# Changes to a minibinder against an ANTAR domain-containing protein

The target was an ANTAR domain-containing protein from Streptosporangiaceae.

Target sequence, possibly a single domain: MDTSKPSAGADEPQGDRAVGDMLYQFALQVIGRLDSEQTTAADLAAQTRSERVADAQLLVLQAIYRELRHGHDLAAAQTSALAKHTEALTDHADTMDRMSSAMLGHADSLDRHRM

Starting binder sequence: SLDAMKPIALRLIRIMLRYSIADGVISKRRAEAIERLAERKIRYAENEEEIDRALQSVAEAIEEDERRA

The predicted pose of the binder on its target:
Amino acid sequence: MDTSKPSAGADEPQGDRAVGDMLYQFALQVIGRLDSEQTTAADLAAQTRSERVADAQLLVLQAIYRELRHGHDLAAAQTSALAKHTEALTDHADTMDRMSSAMLGHADSLDRHRM
Amino acid sequence: SLDAMKPIALRLIRIMLRYSIADGVISKRRAEAIERLAERKIRYAENEEEIDRALQSVAEAIEEDERRA
């Protein structure tokens, strides 16, 4: 039923991974400014260093979570593809078995026909 | 779940906008407009992909303003 999975467009990143990459780039920006007194915006200046560290940690944890989720989703897709391939191989083996049986029957018929 | 993802996404948006204001990339007024739009998208999101698209749209708006600066 879920064979209608959209082919991930060659140009479009996976949703979780694209978001994770974006959040990680922001985390790098936050981390780079942890000890800076150059940040003068009132909202950021009101935060303690501990609050800024917590913001960076949330960004990094979300990036890690989304990368792991992407890997898990990819593994699940690979498992589904392997199941379909196994099913096709089983169908092929059954077909070959029927062909072999038909060939043996034909050979027997030929032997009887010579007599 | 979807219900757990919405508060996290809103927190992430606010962090992104706060640091973008501090960097001088966007104004407070521009950030408030971006935040309001993203909050609506998340409030009415029906799946994880819509939440992710809202996060991406915020990052793209910030990057666009950064290029114009």

All structures and effects on binding here were computed, so they are plausible estimates rather than measurements.

## The first helix and positions around it

The first variant made the changes I15V and Y19I in the starting binder, which served as the initial reference. In the first helix, Ile15 had rested against target Asp55 and Leu59, and Tyr19 against target Val30 and Leu44. Predicted binding was weaker, and both changes were dropped. The variant could not be placed reliably on the target, perhaps because the shorter side chains no longer reached their partners.

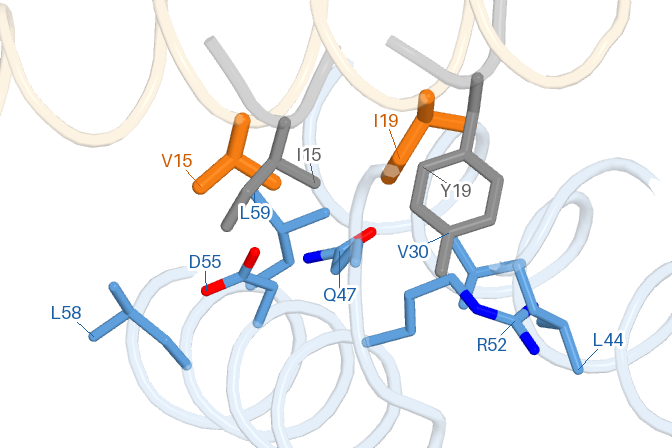
Y19I and I15V near target Val30, Leu44, Asp55 and Leu59, with old side chains gray, new ones orange and target residues blue. These views use one predicted model apiece and draw its polar contacts as dashes; the text follows the consensus of the predictions, so the two can differ.

Next came S20N in the first helix and K28R in the second. Ser20 had only grazed target Phe26, as Lys28 had target Asp43. The pair was predicted to stabilize the complex and became part of the reference. Asn20 still only grazed its neighbour, and Arg28 found no lasting partner. Binder Tyr19 gained packing on target Arg52, while binder Ile62 lost target Phe26. These contacts did not readily explain the gain.

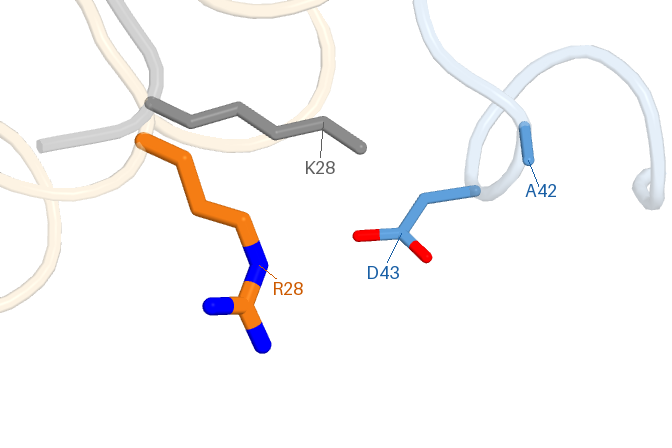
K28R beside target Ala42 and Asp43.

L12I and Q56L altered the first and third helices. Leu12 had touched target Leu23, Leu58 and Gln62, and Gln56 had touched target Val19. Predicted binding was stronger, so both were kept. Ile12 traded target Leu58 for Leu59, and Leu56 spread across target Ala18, Val19 and Met22. Leucine plausibly suited that nonpolar patch better than a polar amide, although neither change was tested alone.

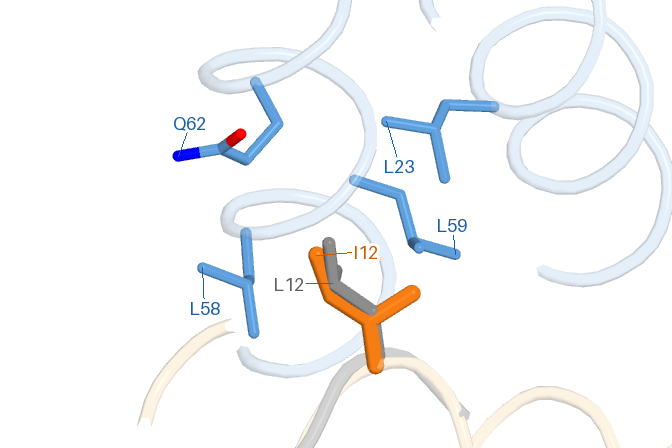
L12I among target Leu23, Leu58, Leu59 and Gln62.

## The starts of the first and third helices

E49R reversed the charge of a third-helix residue that had no steady partner on the target. The modelled complex was more stable, and the change was carried forward. Arg49 made no lasting contact either, but binder Glu48 gained a hydrogen bond and packing with target Tyr65, and binder Asp52 a salt bridge to target Arg69. Binder Tyr19 lost target Asp55, and binder Leu56 lost target Met22. The reversal may have eased repulsion from nearby target Asp16 and Asp73.

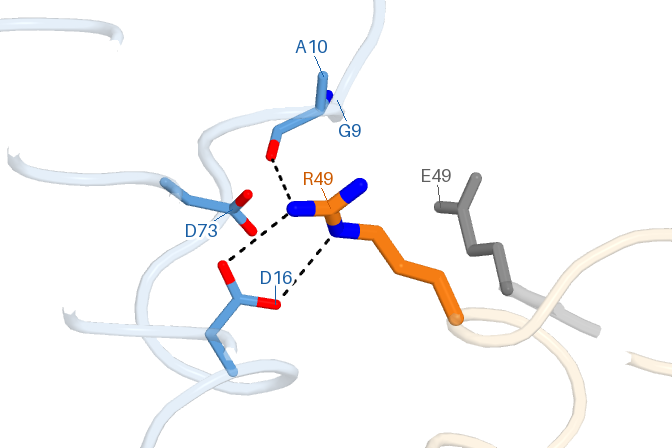
E49R with target Gly9, Ala10, Asp16 and Asp73.

I8L and I21V both lay in the first helix, where Ile8 had leaned on target Gln62 and Ile21 had no regular contact. Predicted binding was about the same, and the reference stood. Leu8 added target Leu58, while Val21 stayed unengaged. Binder Tyr19 gained hydrogen bonds to target Gln47 and Asp55 but lost packing on target Phe26 and Arg33, so gains and losses may have cancelled.

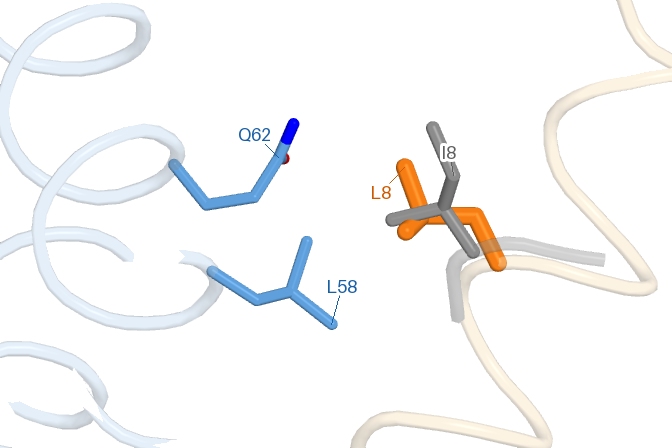
I8L next to target Leu58 and Gln62.

D52G removed a third-helix side chain that had packed against target Val19 and formed salt bridges with target Arg66 and Arg69. Predicted binding was far weaker, and Asp52 was retained. No dependable bound arrangement emerged. Losing the carboxylate opposite the arginines was a likely cause, and flexible glycine may also have loosened the helix.

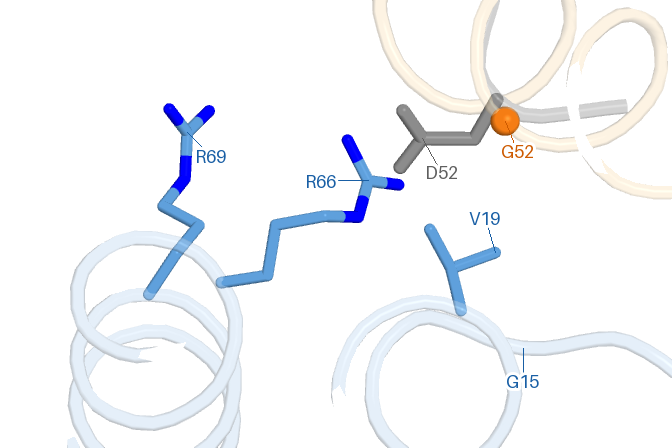
D52G with target Val19, Arg66 and Arg69.

I8L returned alongside M16G and E46R. Ile8 had contacted target Gln62, Met16 had lain against target Met22 and Phe26, and Glu46, in a loop, had no consistent partner. Together they were predicted to stabilize the complex, and all three entered the reference. Leu8 again added target Leu58, Gly16 only skimmed target Phe26, and Arg46 remained free. Binder Ile12 now reached target Phe26, which binder Ile15 and Tyr19 had left, and Tyr19 gained packing on target Gln29 and a hydrogen bond to Gln47. The first helix may have settled differently, but no single change could be credited.

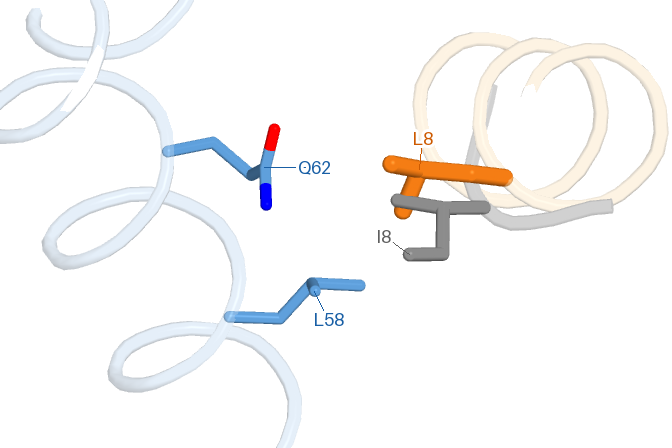
I8L with target Leu58 and Gln62.

P7A and D65A put alanine in the first and third helices, replacing residues without persistent target contacts. The predicted stability of the complex hardly moved, and neither was adopted. The alanines also stayed out of contact, which probably explained the indifference.

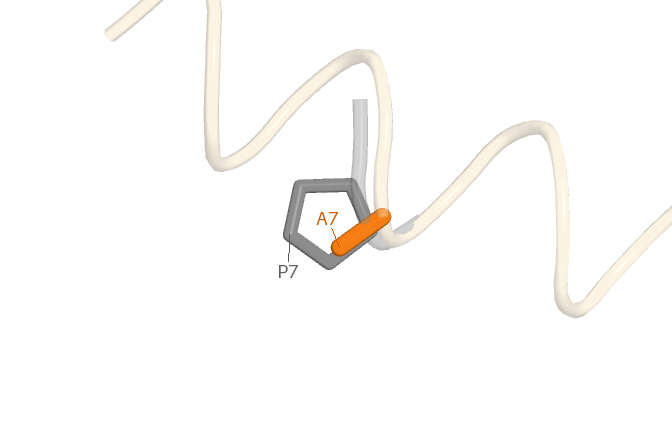
P7A, with no target residue close enough to draw.

## The first helix's contact face and its third-helix neighbours

Y19F was paired with E48W. Tyr19 had packed among target Gln29, Val30, Arg33 and Leu44 and hydrogen-bonded to Gln47, while Glu48, in the third helix, had formed salt bridges with target Arg66 and Arg69. The pair was predicted to destabilize the complex greatly and was discarded. The binder's placement became uncertain. Phenylalanine lacks the hydrogen-bonding hydroxyl and tryptophan the negative charge, and either loss could have been responsible.

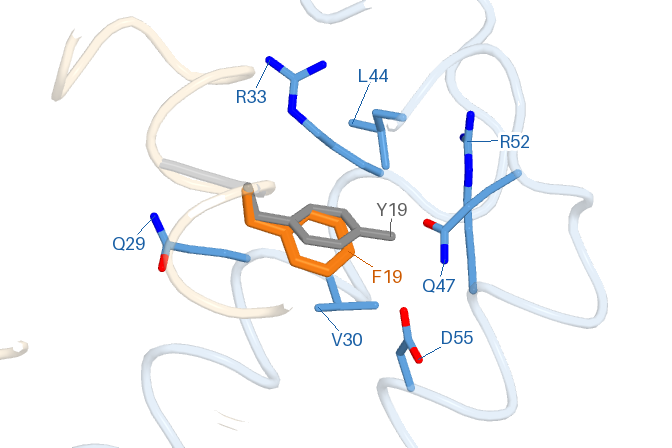
Y19F, laid onto the earlier design's pose, near target Gln29, Val30, Arg33, Leu44 and Gln47.

I12M and I21K followed. Ile12 had sat against target Leu23, Phe26 and Leu59, while Ile21 had brushed target Thr40 and Ala41. Predicted binding was essentially unchanged, so the reference remained. Met12 touched target Leu23, Leu58, Leu59 and Gln62, and Lys21 formed a salt bridge with target Asp43. Position 12 seemed to accept several nonpolar shapes, and the new bridge may have gained little over contact with water.

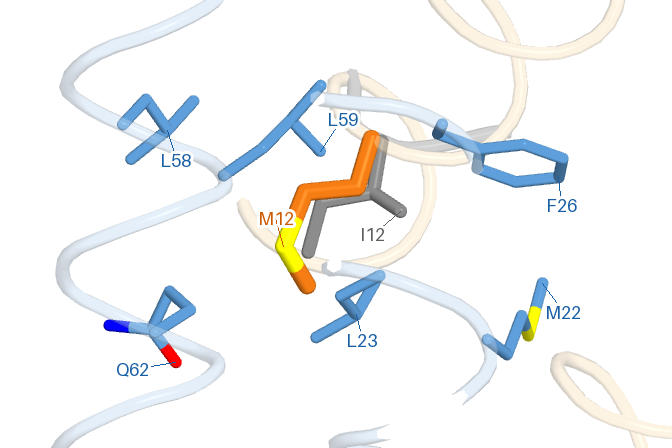
I12M among target Leu23, Phe26, Leu58, Leu59 and Gln62.

I21A alone shortened the side chain that had lightly touched target Thr40 and Ala41. It made little difference to predicted binding and was not kept. Ala21 had no steady partner, binder Arg18 lost its salt bridge to target Asp55, and binder Ala22 its packing on target Arg33. Bulk at position 21 apparently contributed little.

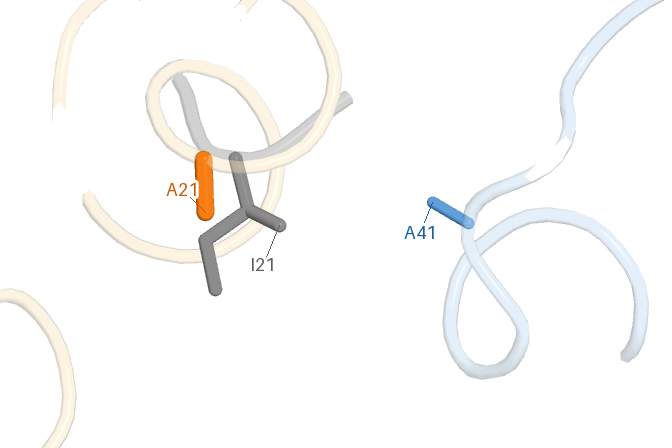
I21A beside target Ala41.

Another variant combined L8Y, Y19H and E48D. Leu8 had touched target Leu58 and Gln62, Tyr19 had occupied its site around target Val30 and Gln47, and Glu48 had paired with target Arg66 and Arg69. Predicted binding fell sharply, and the set was rejected. Tyr8 only grazed target Leu58, His19 kept just target Val30 and Leu44, and Asp48 scarcely reached target Arg69. Binder Arg18, Ala22 and Asp23 also lost polar contacts. Shorter reach at positions 19 and 48, or a poorly fitting ring at 8, could each have contributed.

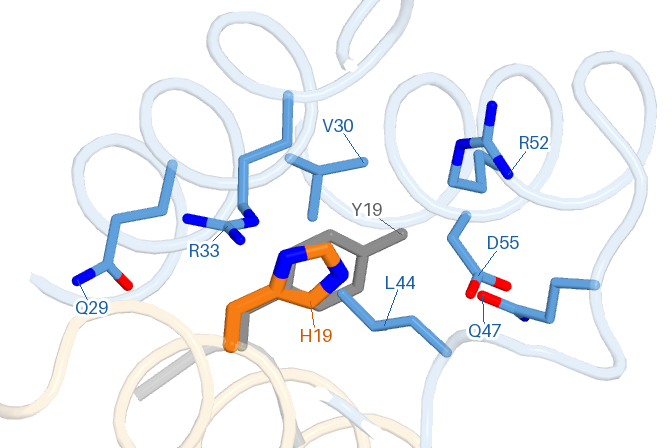
Y19H with target Gln29, Val30, Arg33, Leu44 and Gln47.

A22Q and I62L were tried together. Ala22, late in the first helix, had met target Arg33 through packing and a backbone hydrogen bond, and Ile62, in the third, had touched target Phe26. The complex was predicted to be much less stable, and the reference was retained. Gln22 made only glancing contact with target Arg33, while Leu62 kept its partner. Binder Arg18 lost packing on target Asp43 and Leu44, and binder Tyr19 on target Gln29. This suggested a shifted first helix, though either change might have caused it.

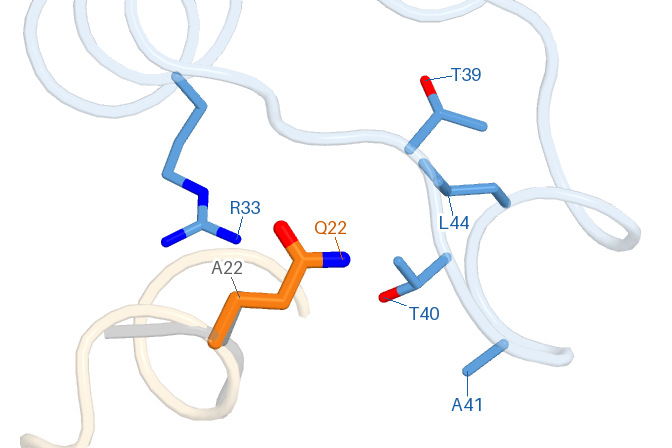
A22Q near target Arg33, Thr39, Thr40, Ala41 and Leu44.

## The rim and outer surface

L56K introduced a charge where Leu56 had covered target Ala18 and Val19. Predicted binding was weaker, so leucine stayed. Lys56 held only target Val19, as the original glutamine had, supporting the inference that this patch prefers a nonpolar partner.

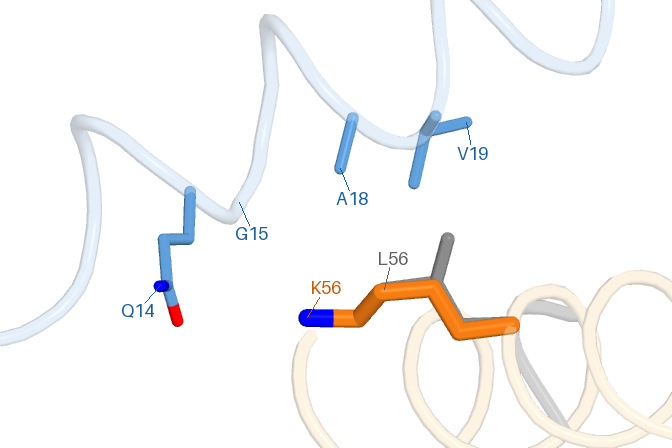
L56K near target Gln14, Gly15, Ala18 and Val19.

R43E reversed a second-helix charge that had no regular contact with the target. Predicted binding stayed about level, and the change was left out. Glu43 was equally unengaged, presumably too distant for its charge to matter.

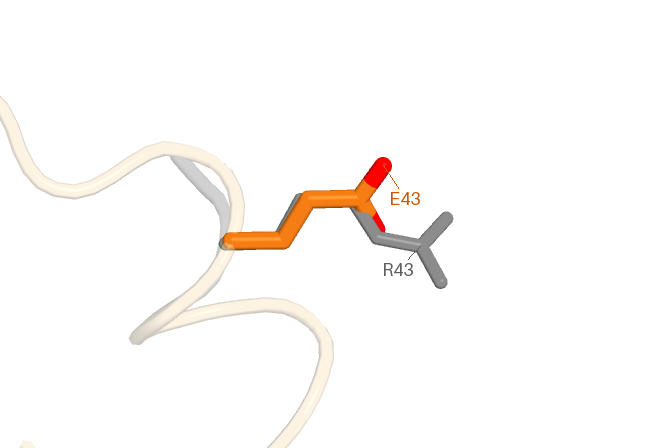
R43E, with no target residue within drawing distance.

R68A and A69Q altered the binder's C-terminus, where neither residue had a lasting target contact. No appreciable effect on binding was predicted, and neither was taken forward. Ala68 and Gln69 found no partners, consistent with an end lying outside the interface.

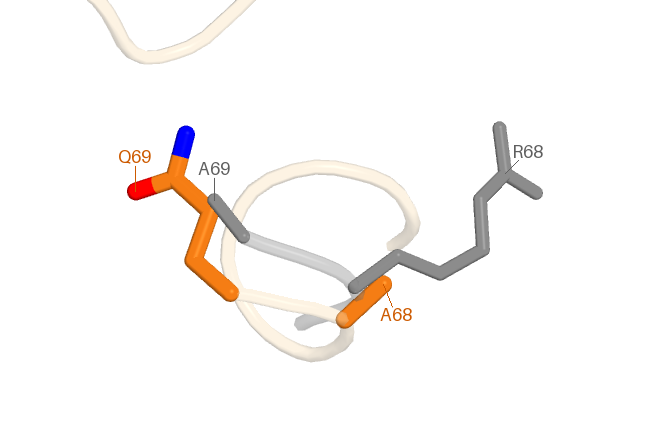
R68A and A69Q, with no target residue near enough to show.

R11Y and A22W placed aromatic rings in the first helix. Arg11 had formed a salt bridge with target Asp55 and packed against Leu58, while Ala22 had engaged target Arg33. Predicted binding was comparable, leaving the reference in place. Tyr11 kept both partners, with a hydrogen bond replacing the bridge. Trp22 lost the backbone hydrogen bond but lay across target Arg33, Ser36, Gln38, Leu44 and Arg52, hydrogen-bonding to Gln38. There was evidently room for a large residue, whose new contacts may have offset those lost.

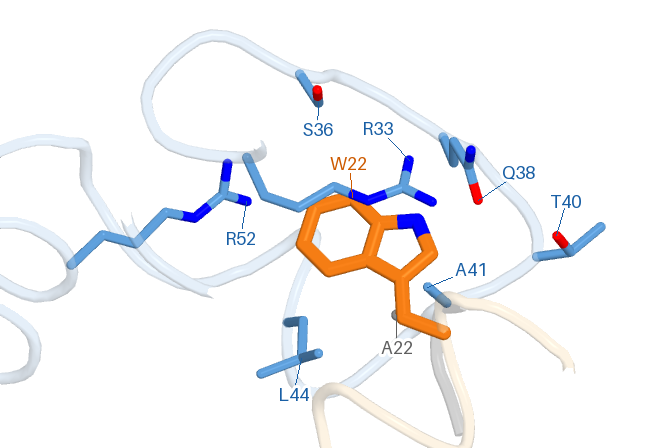
A22W among target Arg33, Ser36, Gln38, Leu44 and Arg52.

I26L changed a binder loop residue that had no sustained target contact. The complex was predicted to be about as stable as before, and Ile26 stayed. Leu26 likewise found no partner, so this conservative swap probably left the interface undisturbed.

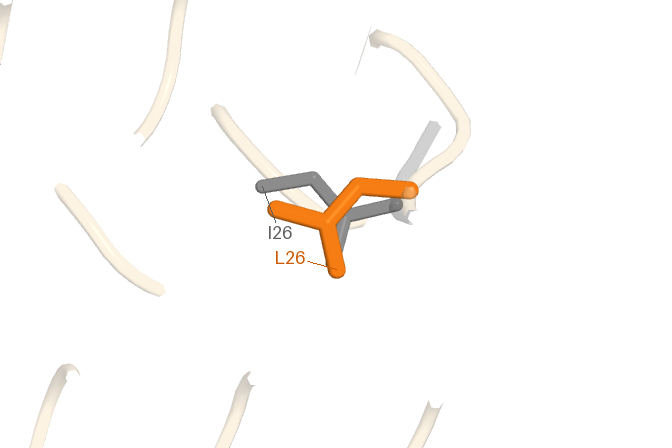
I26L, with no target residue close enough to appear.

## The whole interface

The best design carried I8L, L12I, M16G, S20N, K28R, E46R, E49R and Q56L. Its predicted binding was far stronger than that of the starting binder, and its interface was modelled with confidence.

Final binder sequence: SLDAMKPLALRIIRIGLRYNIADGVISRRRAEAIERLAERKIRYARNEREIDRALLSVAEAIEEDERRA

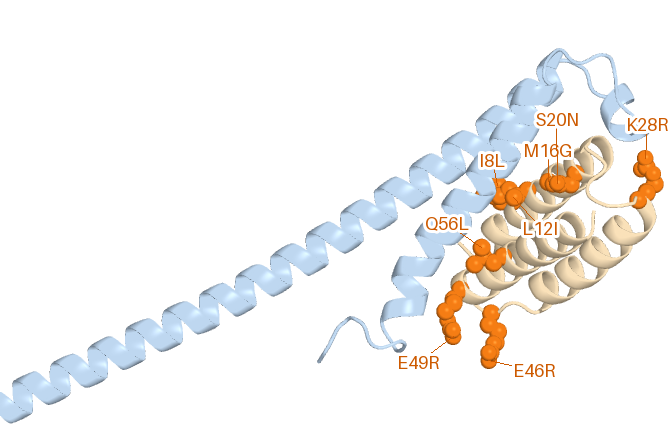
The final complex, with the target pale blue, the binder pale orange and side chains that differ from the start as orange spheres.

The predictions favored a first helix with nonpolar side chains at binder positions 8 and 12, facing target Leu23, Phe26, Leu58 and Leu59. They also favored keeping binder Tyr19, which packed around target Val30 and Leu44 and hydrogen-bonded to Gln47. Every variant replacing it had weaker predicted binding, though each included other changes. Complementary charges surrounded this core: binder Arg11 and Arg18 met target Asp55, binder Asp23 met target Arg33, and binder Arg28 met target Asp43.

On the third helix, the predictions favored acidic Glu48 and Asp52 opposite target Arg66 and Arg69, and arginine over glutamate at binder position 49. Nonpolar binder residues 55, 56, 59 and 62 covered target Ala18, Val19, Met22 and Phe26.

The clearest things to avoid in the binder were glycine at 52 and lysine at 56, along with the combinations that altered Tyr19 and Glu48 and the pairing of A22Q with I62L. Changes away from the interface mostly left predicted binding where it was, and extra contacts alone did not ensure a gain.